# Substitutions in a minibinder against the addiction module antidote protein

Target, the addiction module antidote protein: METTRFDIADYLDSEEMIAEYLNTVLEDGDSSDLIVAIGHIAKSIGMTKIAEKTGMSRPSLYKALSDGAKPQFGTIMKVLKAIGGQIKVKPMSA

Starting binder: NNRVVGLYAAELEVMTRRLREKGATAEEFRRALEELNDDYLEKTGRPFMSRAEMEATIREYAQ

Here is the predicted structure of the unmutated complex.
């Protein structure tokens, strides 16, 4: 009997899909969801590559993106830039 | 707060779009949706979707 586990990283195989995932989480999720999503994206790209781009050690990067972590916003912005993303702010009606 | 639900809703949208781009069949989509629902169940103790919701979602994909 084979067991298959869902892994969102299998669907994050292009810059376009990564951006779509991040944008959807930003629209529908909260800050904790965002940290988890960034972690999935970083693993999809390669934690070593993201560590190089951010100037963080790999252990520090893993710790910052672990479930339940509360990284500083500056850290989040660094990682977002490393994955090729950016945050755009739109006005809201409510 | 719907933390876990919000994340899985986003993951469903991404999975669906990617599978459409690849031309996945409705049967392939069903299998992926079952895997997502099973993962949610494993992590929370509750299904992400009911059987009826899953069937409606699959019909929408097959549209």

All structures here are computed, so every effect on binding is a prediction, not a measurement.

## p.Val14Arg + p.Glu35Phe

Val14, on the binder's first helix, nestles among target Ile8, Met17, Glu20 and Tyr21, while Glu35, on its second, rests against target Thr4 and Phe6. With arginine and phenylalanine in their places, the variant is a far poorer predicted binder than the start, which remains the incumbent. It cannot be placed reliably on the target. A long, charged arginine probably fits badly in valine's largely hydrophobic niche, though phenylalanine may contribute.

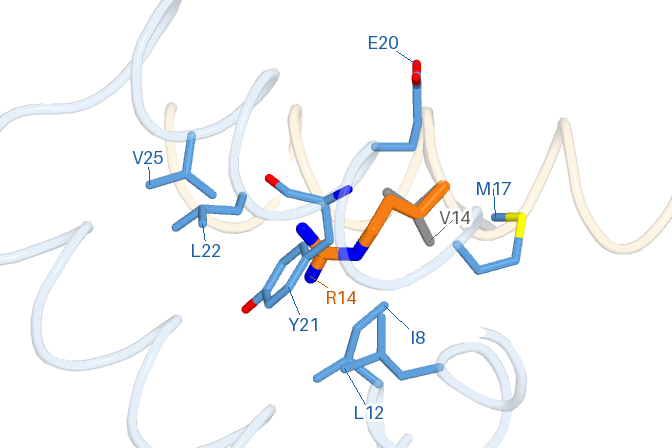
Binder p.Val14Arg is overlaid on the incumbent's pose, with the old side chain gray, the new one orange, and target residues including Ile8, Met17 and Tyr21 blue. These views use one predicted model apiece and draw its polar contacts as dashes; only those that persist from model to model count as bonds in the text.

## p.Ala32Ile + p.Glu35Ile

On the binder's second helix, isoleucine replaces both Ala32, which grazes target Tyr11, and Glu35, beside target Thr4 and Phe6. The result is a poorer predicted binder than the incumbent. Its docking is uncertain, but β-branched side chains may suit this helix badly, offsetting any benefit of added hydrophobic surface.

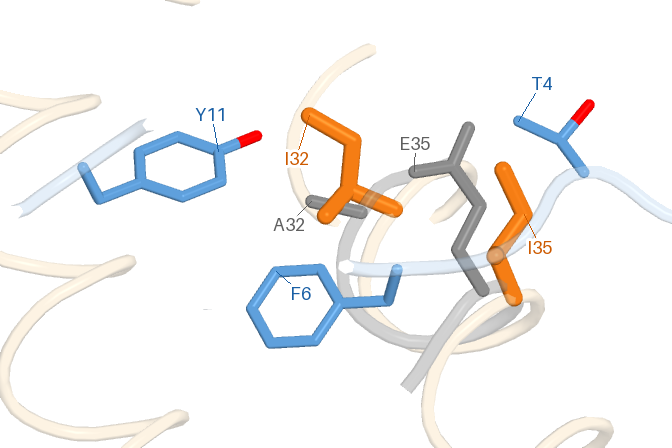
Binder p.Ala32Ile + p.Glu35Ile appears with target Thr4, Phe6 and Tyr11.

## p.Arg3Met + p.Asp39Glu

Arg3, in the binder's opening loop, touches target Ser32 and forms a salt bridge with target Asp67. Binder Asp39, on the second helix, meets target Phe6. This variant is a much poorer predicted binder, with no dependable pose. Methionine cannot keep the salt bridge, a plausible cost that cannot be separated from lengthening residue 39.

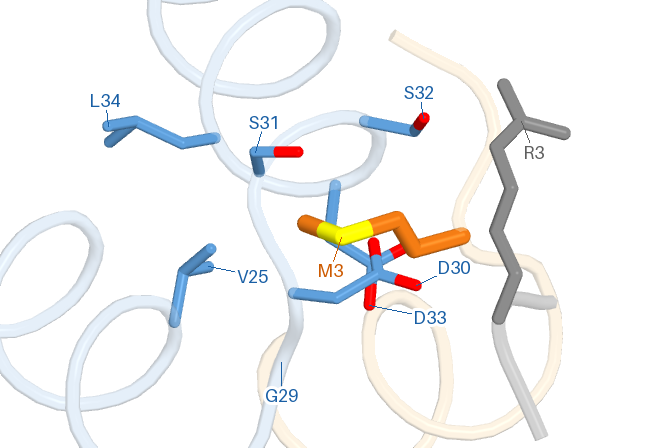
Binder p.Arg3Met is overlaid on the incumbent's pose near target Asp30, Ser32 and Asp33.

## p.Leu7Lys + p.Glu11Ser

On the first helix, binder Leu7 contacts target Tyr21, Asp33 and Val36. Binder Glu11 lies against target Phe6, Ile8 and Tyr21, hydrogen-bonding to the last. Substituting lysine and serine gives a poorer predicted binder. The new contacts are unresolved, although lysine's charge may be unwelcome beside the target's valine and aromatic ring.

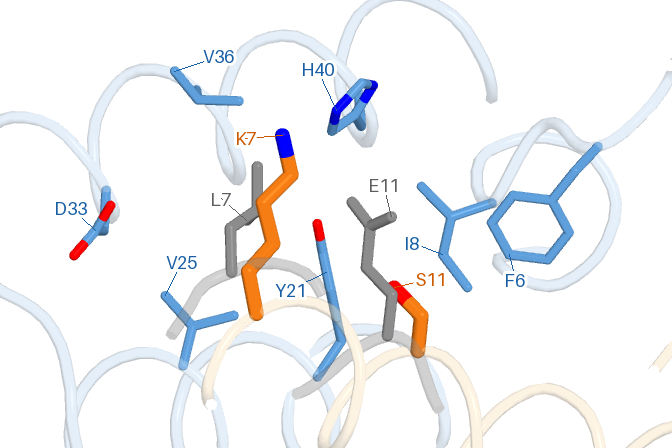
Binder p.Leu7Lys + p.Glu11Ser is drawn with target Phe6, Tyr21, Asp33 and Val36.

## p.Leu7Ser + p.Glu11Gly

The same binder residues, both neighbors of target Tyr21, now become serine and glycine. As a predicted binder, the variant is about level with the incumbent. Binder Ser7 still touches target Asp33 and Val36, while binder Gly11 only brushes target Ile8 and Tyr21. New backbone hydrogen bonds from binder Gly6 and Ser7 to target Asp33 may compensate for the lost packing. Neither substitution is retained.

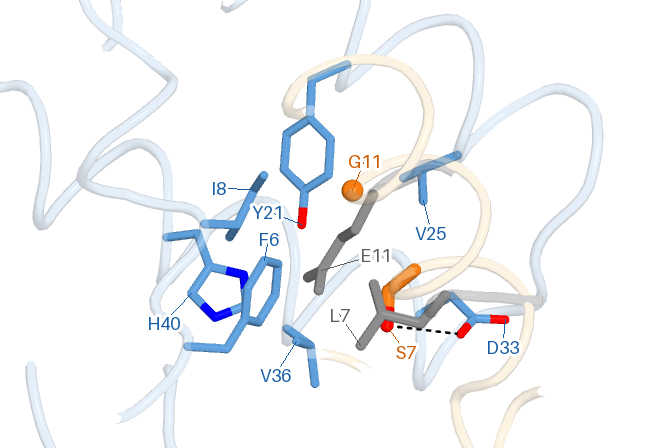
Binder p.Leu7Ser + p.Glu11Gly is shown near target Ile8, Tyr21, Asp33 and Val36.

## p.Glu11Ile + p.Arg18Glu

Binder Glu11, the hydrogen-bond partner of target Tyr21, changes along with binder Arg18, which lies against target Tyr11 and Met17 and pairs with the charge of target Asp13. This is a poorer predicted binder. No trustworthy complex emerges, but glutamate at position 18 would be expected to turn attraction to that aspartate into repulsion.

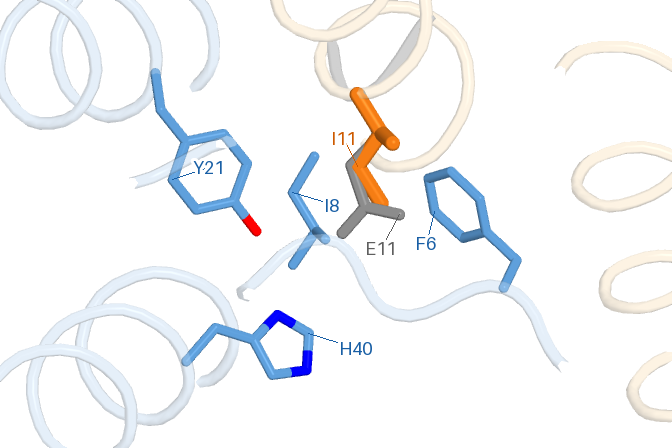
Binder p.Glu11Ile is overlaid on the incumbent's pose among target Phe6, Ile8, Tyr21 and His40.

## p.Glu11Ile + p.Ala32Lys

Isoleucine again replaces binder Glu11 beside target Tyr21, this time with lysine for binder Ala32, at the fringe of target Tyr11. The variant is a comparable predicted binder, and the incumbent stands. Binder Ile11 keeps contact with target Phe6, Ile8 and Tyr21 without the hydrogen bond, and the lysine stays peripheral. That bond seems dispensable, and p.Arg18Glu becomes the likelier liability in the preceding variant.

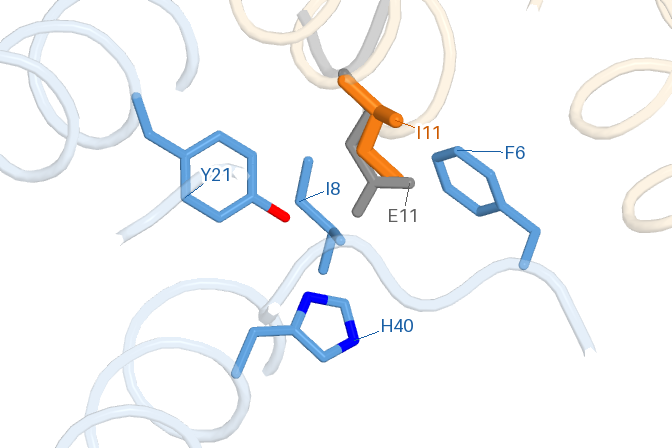
Target Phe6, Ile8, Tyr21 and His40 surround binder p.Glu11Ile.

## p.Glu11Phe + p.Met15Glu

Binder Glu11 and Met15 lie a helical turn apart, both touching target Phe6, with the methionine also meeting target Tyr11. Phenylalanine and glutamate here make a poorer predicted binder, whose placement is unclear. Putting a carboxylate against aromatic rings probably costs favorable hydration, but either substitution could be responsible.

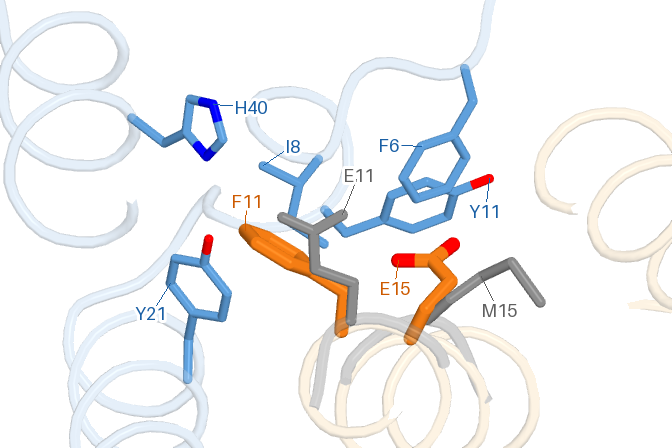
Binder p.Glu11Phe + p.Met15Glu is overlaid on the incumbent's pose beside target Phe6, Tyr11 and Tyr21.

## p.Arg3Tyr + p.Arg17Tyr

Binder Arg3 and Arg17 form salt bridges with target Asp67 and Glu20, respectively. With tyrosine at both positions, the variant is a far poorer predicted binder. It lacks a convincing pose, plausibly because neutral rings cannot replace charge pairing with these acids. The share of each substitution is unknown.

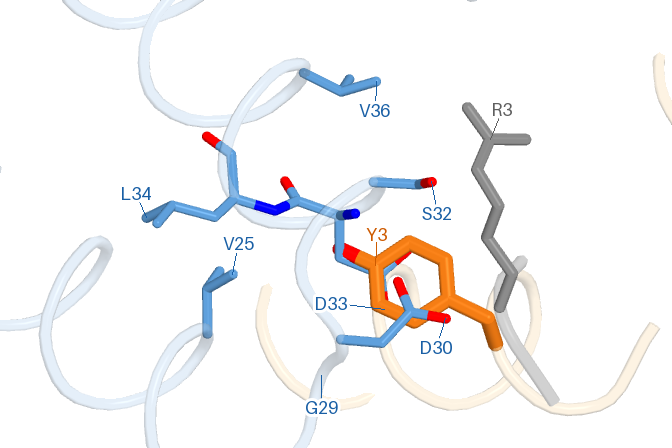
Binder p.Arg3Tyr is overlaid on the incumbent's pose near target Asp30, Ser32 and Asp33.

## p.Glu13Lys + p.Arg18Tyr

On the first helix, binder Glu13 touches target Thr24 and sits near the like charge of target Asp28. Binder Arg18 contacts target Tyr11, Asp13 and Met17. The variant is a far better predicted binder and becomes the incumbent.

Binder Lys13 only skims target Thr24, while binder Tyr18 lies against target Tyr11 and Asp13, hydrogen-bonding to the aspartate. Binder Arg17 gains a salt bridge to target Glu16 and contact with target Met17. Relief of charge repulsion and a ring that combines packing with hydrogen bonding may both help.

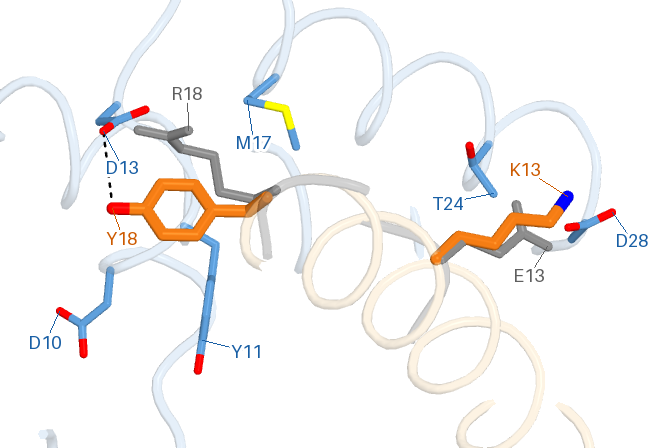
Binder p.Glu13Lys + p.Arg18Tyr appears with target Tyr11, Asp13, Thr24 and Asp28.

## p.Ala10Tyr + p.Tyr18Val

Binder Ala10 fits against target Thr24 and Val25, and binder Tyr18 hydrogen-bonds to target Asp13. Enlarging the former and shrinking the latter yields a much poorer predicted binder than the new incumbent. Without a reliable structure, crowding at position 10 and loss of the hydroxyl at 18 are both plausible causes.

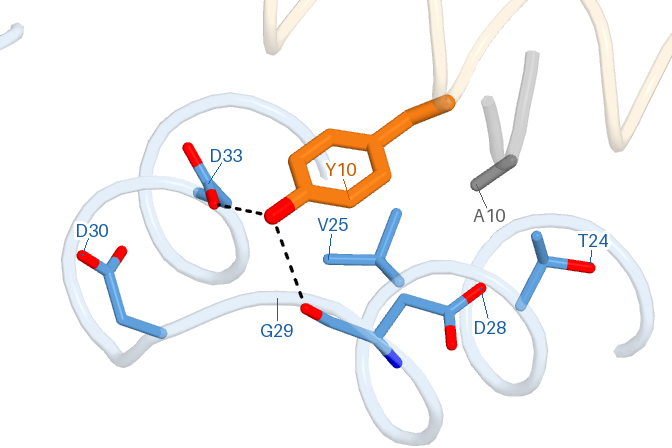
Binder p.Ala10Tyr is drawn beside target Thr24, Val25 and Asp28.

## p.Leu19Ile + p.Glu35Ala

Binder Leu19 meets target Tyr11 from the first helix, and binder Glu35 meets target Thr4 and Phe6 from the second. This pair of substitutions produces a better predicted binder, and both carry forward. Isoleucine keeps the tyrosine contact, while alanine retains only the phenylalanine contact. No added contact explains the gain, though removing an acid near a hydrophobic ring on an acidic target may help.

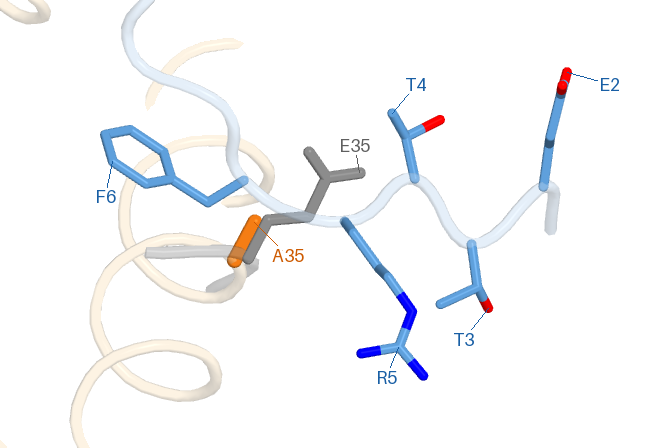
Binder p.Glu35Ala faces target residues Glu2 through Phe6.

## p.Tyr18Leu + p.Ala35Val

In the incumbent, binder Tyr18 contacts target Tyr11, Asp13 and Met17, and binder Ala35 touches target Phe6. The leucine and valine variant is a far poorer predicted binder. Leucine still reaches target Tyr11 and Asp13, and valine target Phe6, but the hydrogen bond to the aspartate disappears. So does a salt bridge that the incumbent makes between its Lys13 and target Asp28. Nonpolar contact apparently fails to replace these polar interactions.

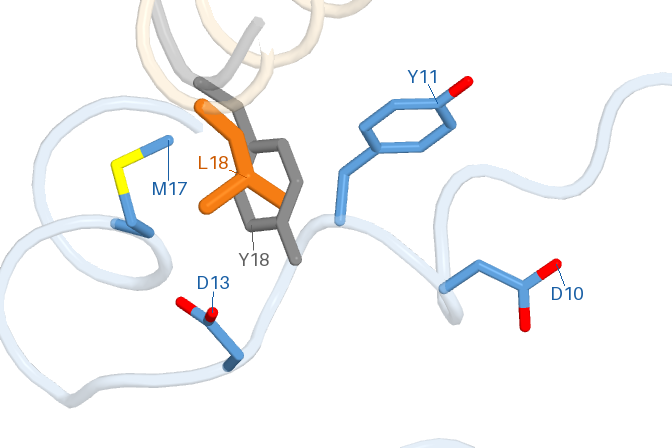
Binder p.Tyr18Leu is shown with target Asp10, Tyr11, Asp13 and Met17.

## p.Gly6Gln + p.Arg17Lys

Binder Gly6 lightly touches target Asp28, Gly29 and Asp33, while binder Arg17 forms salt bridges with target Glu16 and Glu20. Changing both gives a poorer predicted binder. Glutamine remains marginal, and lysine keeps only the bridge to target Glu16, which now also has the like charge of binder Glu21 nearby. Arginine's broad guanidinium group may span the target's acids more effectively.

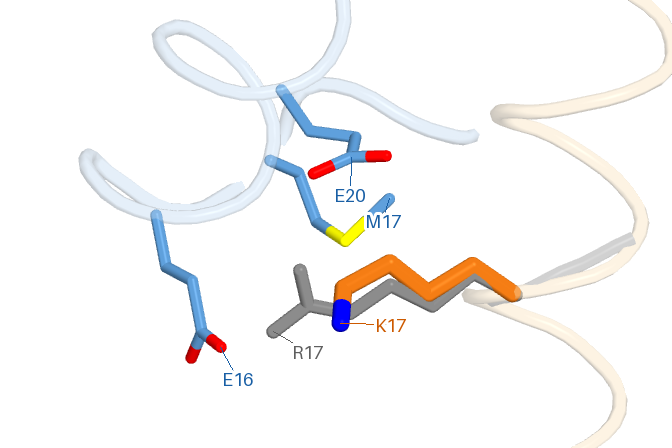
Binder p.Arg17Lys lies beside target Glu16, Met17 and Glu20.

## p.Glu11Phe

Binder Glu11, which contacts target Phe6 and Ile8 and hydrogen-bonds to target Tyr21, now changes alone. The outcome is a poorer predicted binder. The ring keeps those neighbors and reaches target His40, but binder Ala10 loses target Val25, and binder Lys13 its bridge to target Asp28. Since variants with isoleucine or glycine tolerate losing the hydrogen bond, the likelier cause is bulk that shifts the helix.

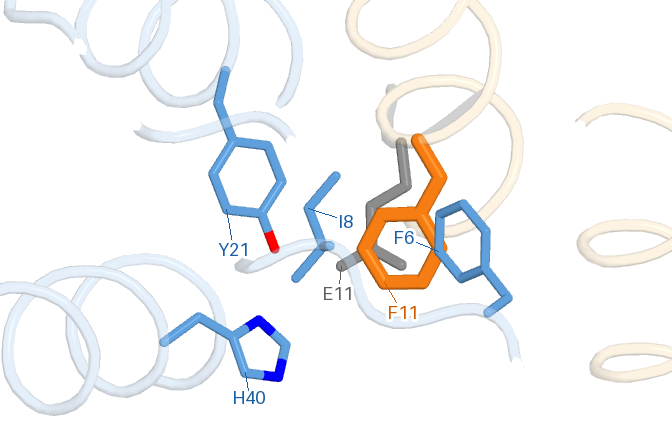
Binder p.Glu11Phe sits among target Phe6, Ile8, Tyr21 and His40.

## p.Ala10Thr + p.Asp39Ala

Threonine replaces binder Ala10, against target Thr24 and Val25, and alanine replaces binder Asp39, against target Phe6. A much poorer predicted binder results. Threonine meets target Tyr21 and Thr24, and alanine keeps the phenylalanine contact. However, binder Leu7 parts from target Val36, and binder Glu11 from target Tyr21. Extra volume at position 10 may displace the first helix, though its effect is not isolated.

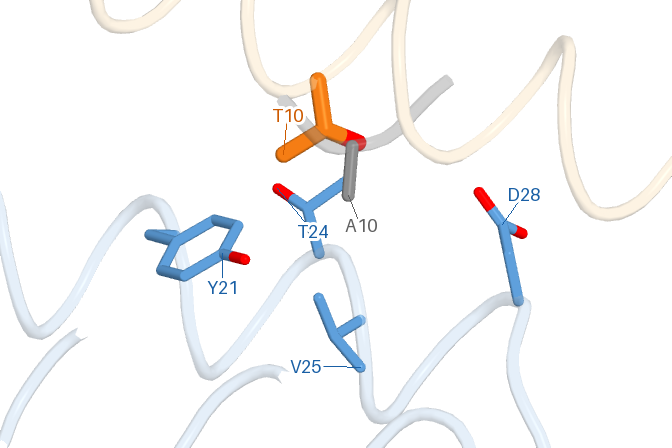
Binder p.Ala10Thr appears with target Tyr21, Thr24, Val25 and Asp28.

## p.Val4Phe

Val4, in the binder's opening loop, makes only glancing contact with target Asp33. With phenylalanine there, the variant is a better predicted binder and takes over as incumbent. The ring rests against target Asp67, and binder Leu7 gains a backbone hydrogen bond to target Asp33. The longer reach probably helps seat the loop and the beginning of the first helix.

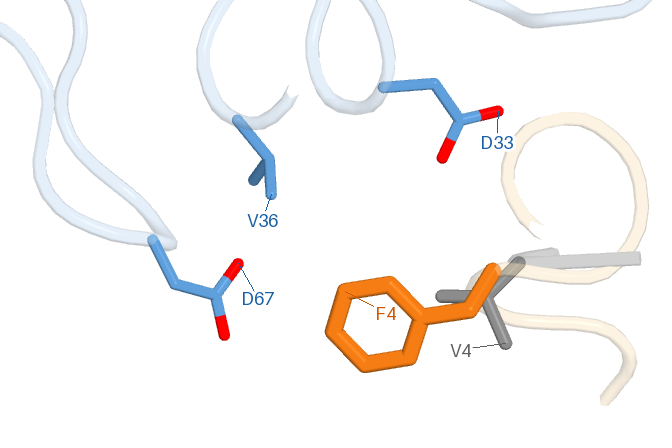
Binder p.Val4Phe is drawn with target Asp33, Val36 and Asp67.

## p.Ala32Arg + p.Asp39Asn

Binder Ala32 scarcely reaches target Tyr11, while binder Asp39 leans on target Phe6. Arginine and asparagine give a roughly equivalent predicted binder, so the incumbent is kept. Arginine hydrogen-bonds to the tyrosine and asparagine preserves the phenylalanine contact. The new bond may be too exposed to add much, and position 39 appears not to need a charge.

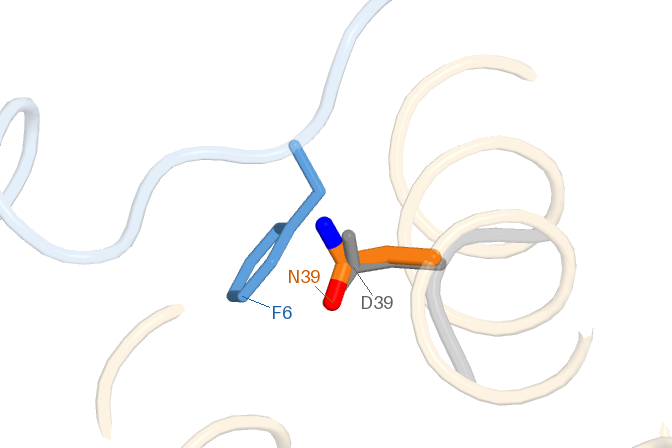
Binder p.Asp39Asn is shown against target Phe6.

## The resulting design

The best design overall carries p.Val4Phe + p.Glu13Lys + p.Arg18Tyr + p.Leu19Ile + p.Glu35Ala. It is a far better predicted binder than the start, with a confidently modeled interface.

Final binder: NNRFVGLYAAELKVMTRYIREKGATAEEFRRALEALNDDYLEKTGRPFMSRAEMEATIREYAQ

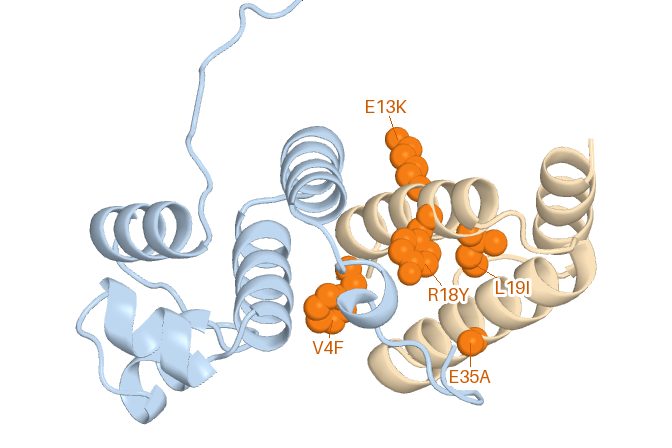
The whole final complex shows the target in pale blue and the binder in pale orange, with side chains that differ from the start as orange spheres.

## What this target wants from a binder

The predictions favor a closely fitted first helix: small Ala10 against target Thr24 and Val25, compact Val14 against target Ile8 and Tyr21, and nonpolar Met15 and Ile19 against target Tyr11. On the second helix, binder Ala35, Leu36 and an aspartate or asparagine at 39 cover target Phe6.

Around this core, they favor partners for the target's acids. Binder Arg3, Lys13 and Arg17 pair with target Asp67, Asp28 and Glu20, respectively, and binder Tyr18 hydrogen-bonds to target Asp13. Phenylalanine at binder position 4 provides the only gain traced to a single substitution.

Binder positions 7, 11 and 32 tolerate some variety, although phenylalanine at 11 is disfavored. On the less certain evidence of paired substitutions, the predictions also argue against added bulk at 10 and 35, charge at 14, acids at 13, 15 and 18, purely aliphatic side chains at 18, and giving up the arginines at 3 and 17.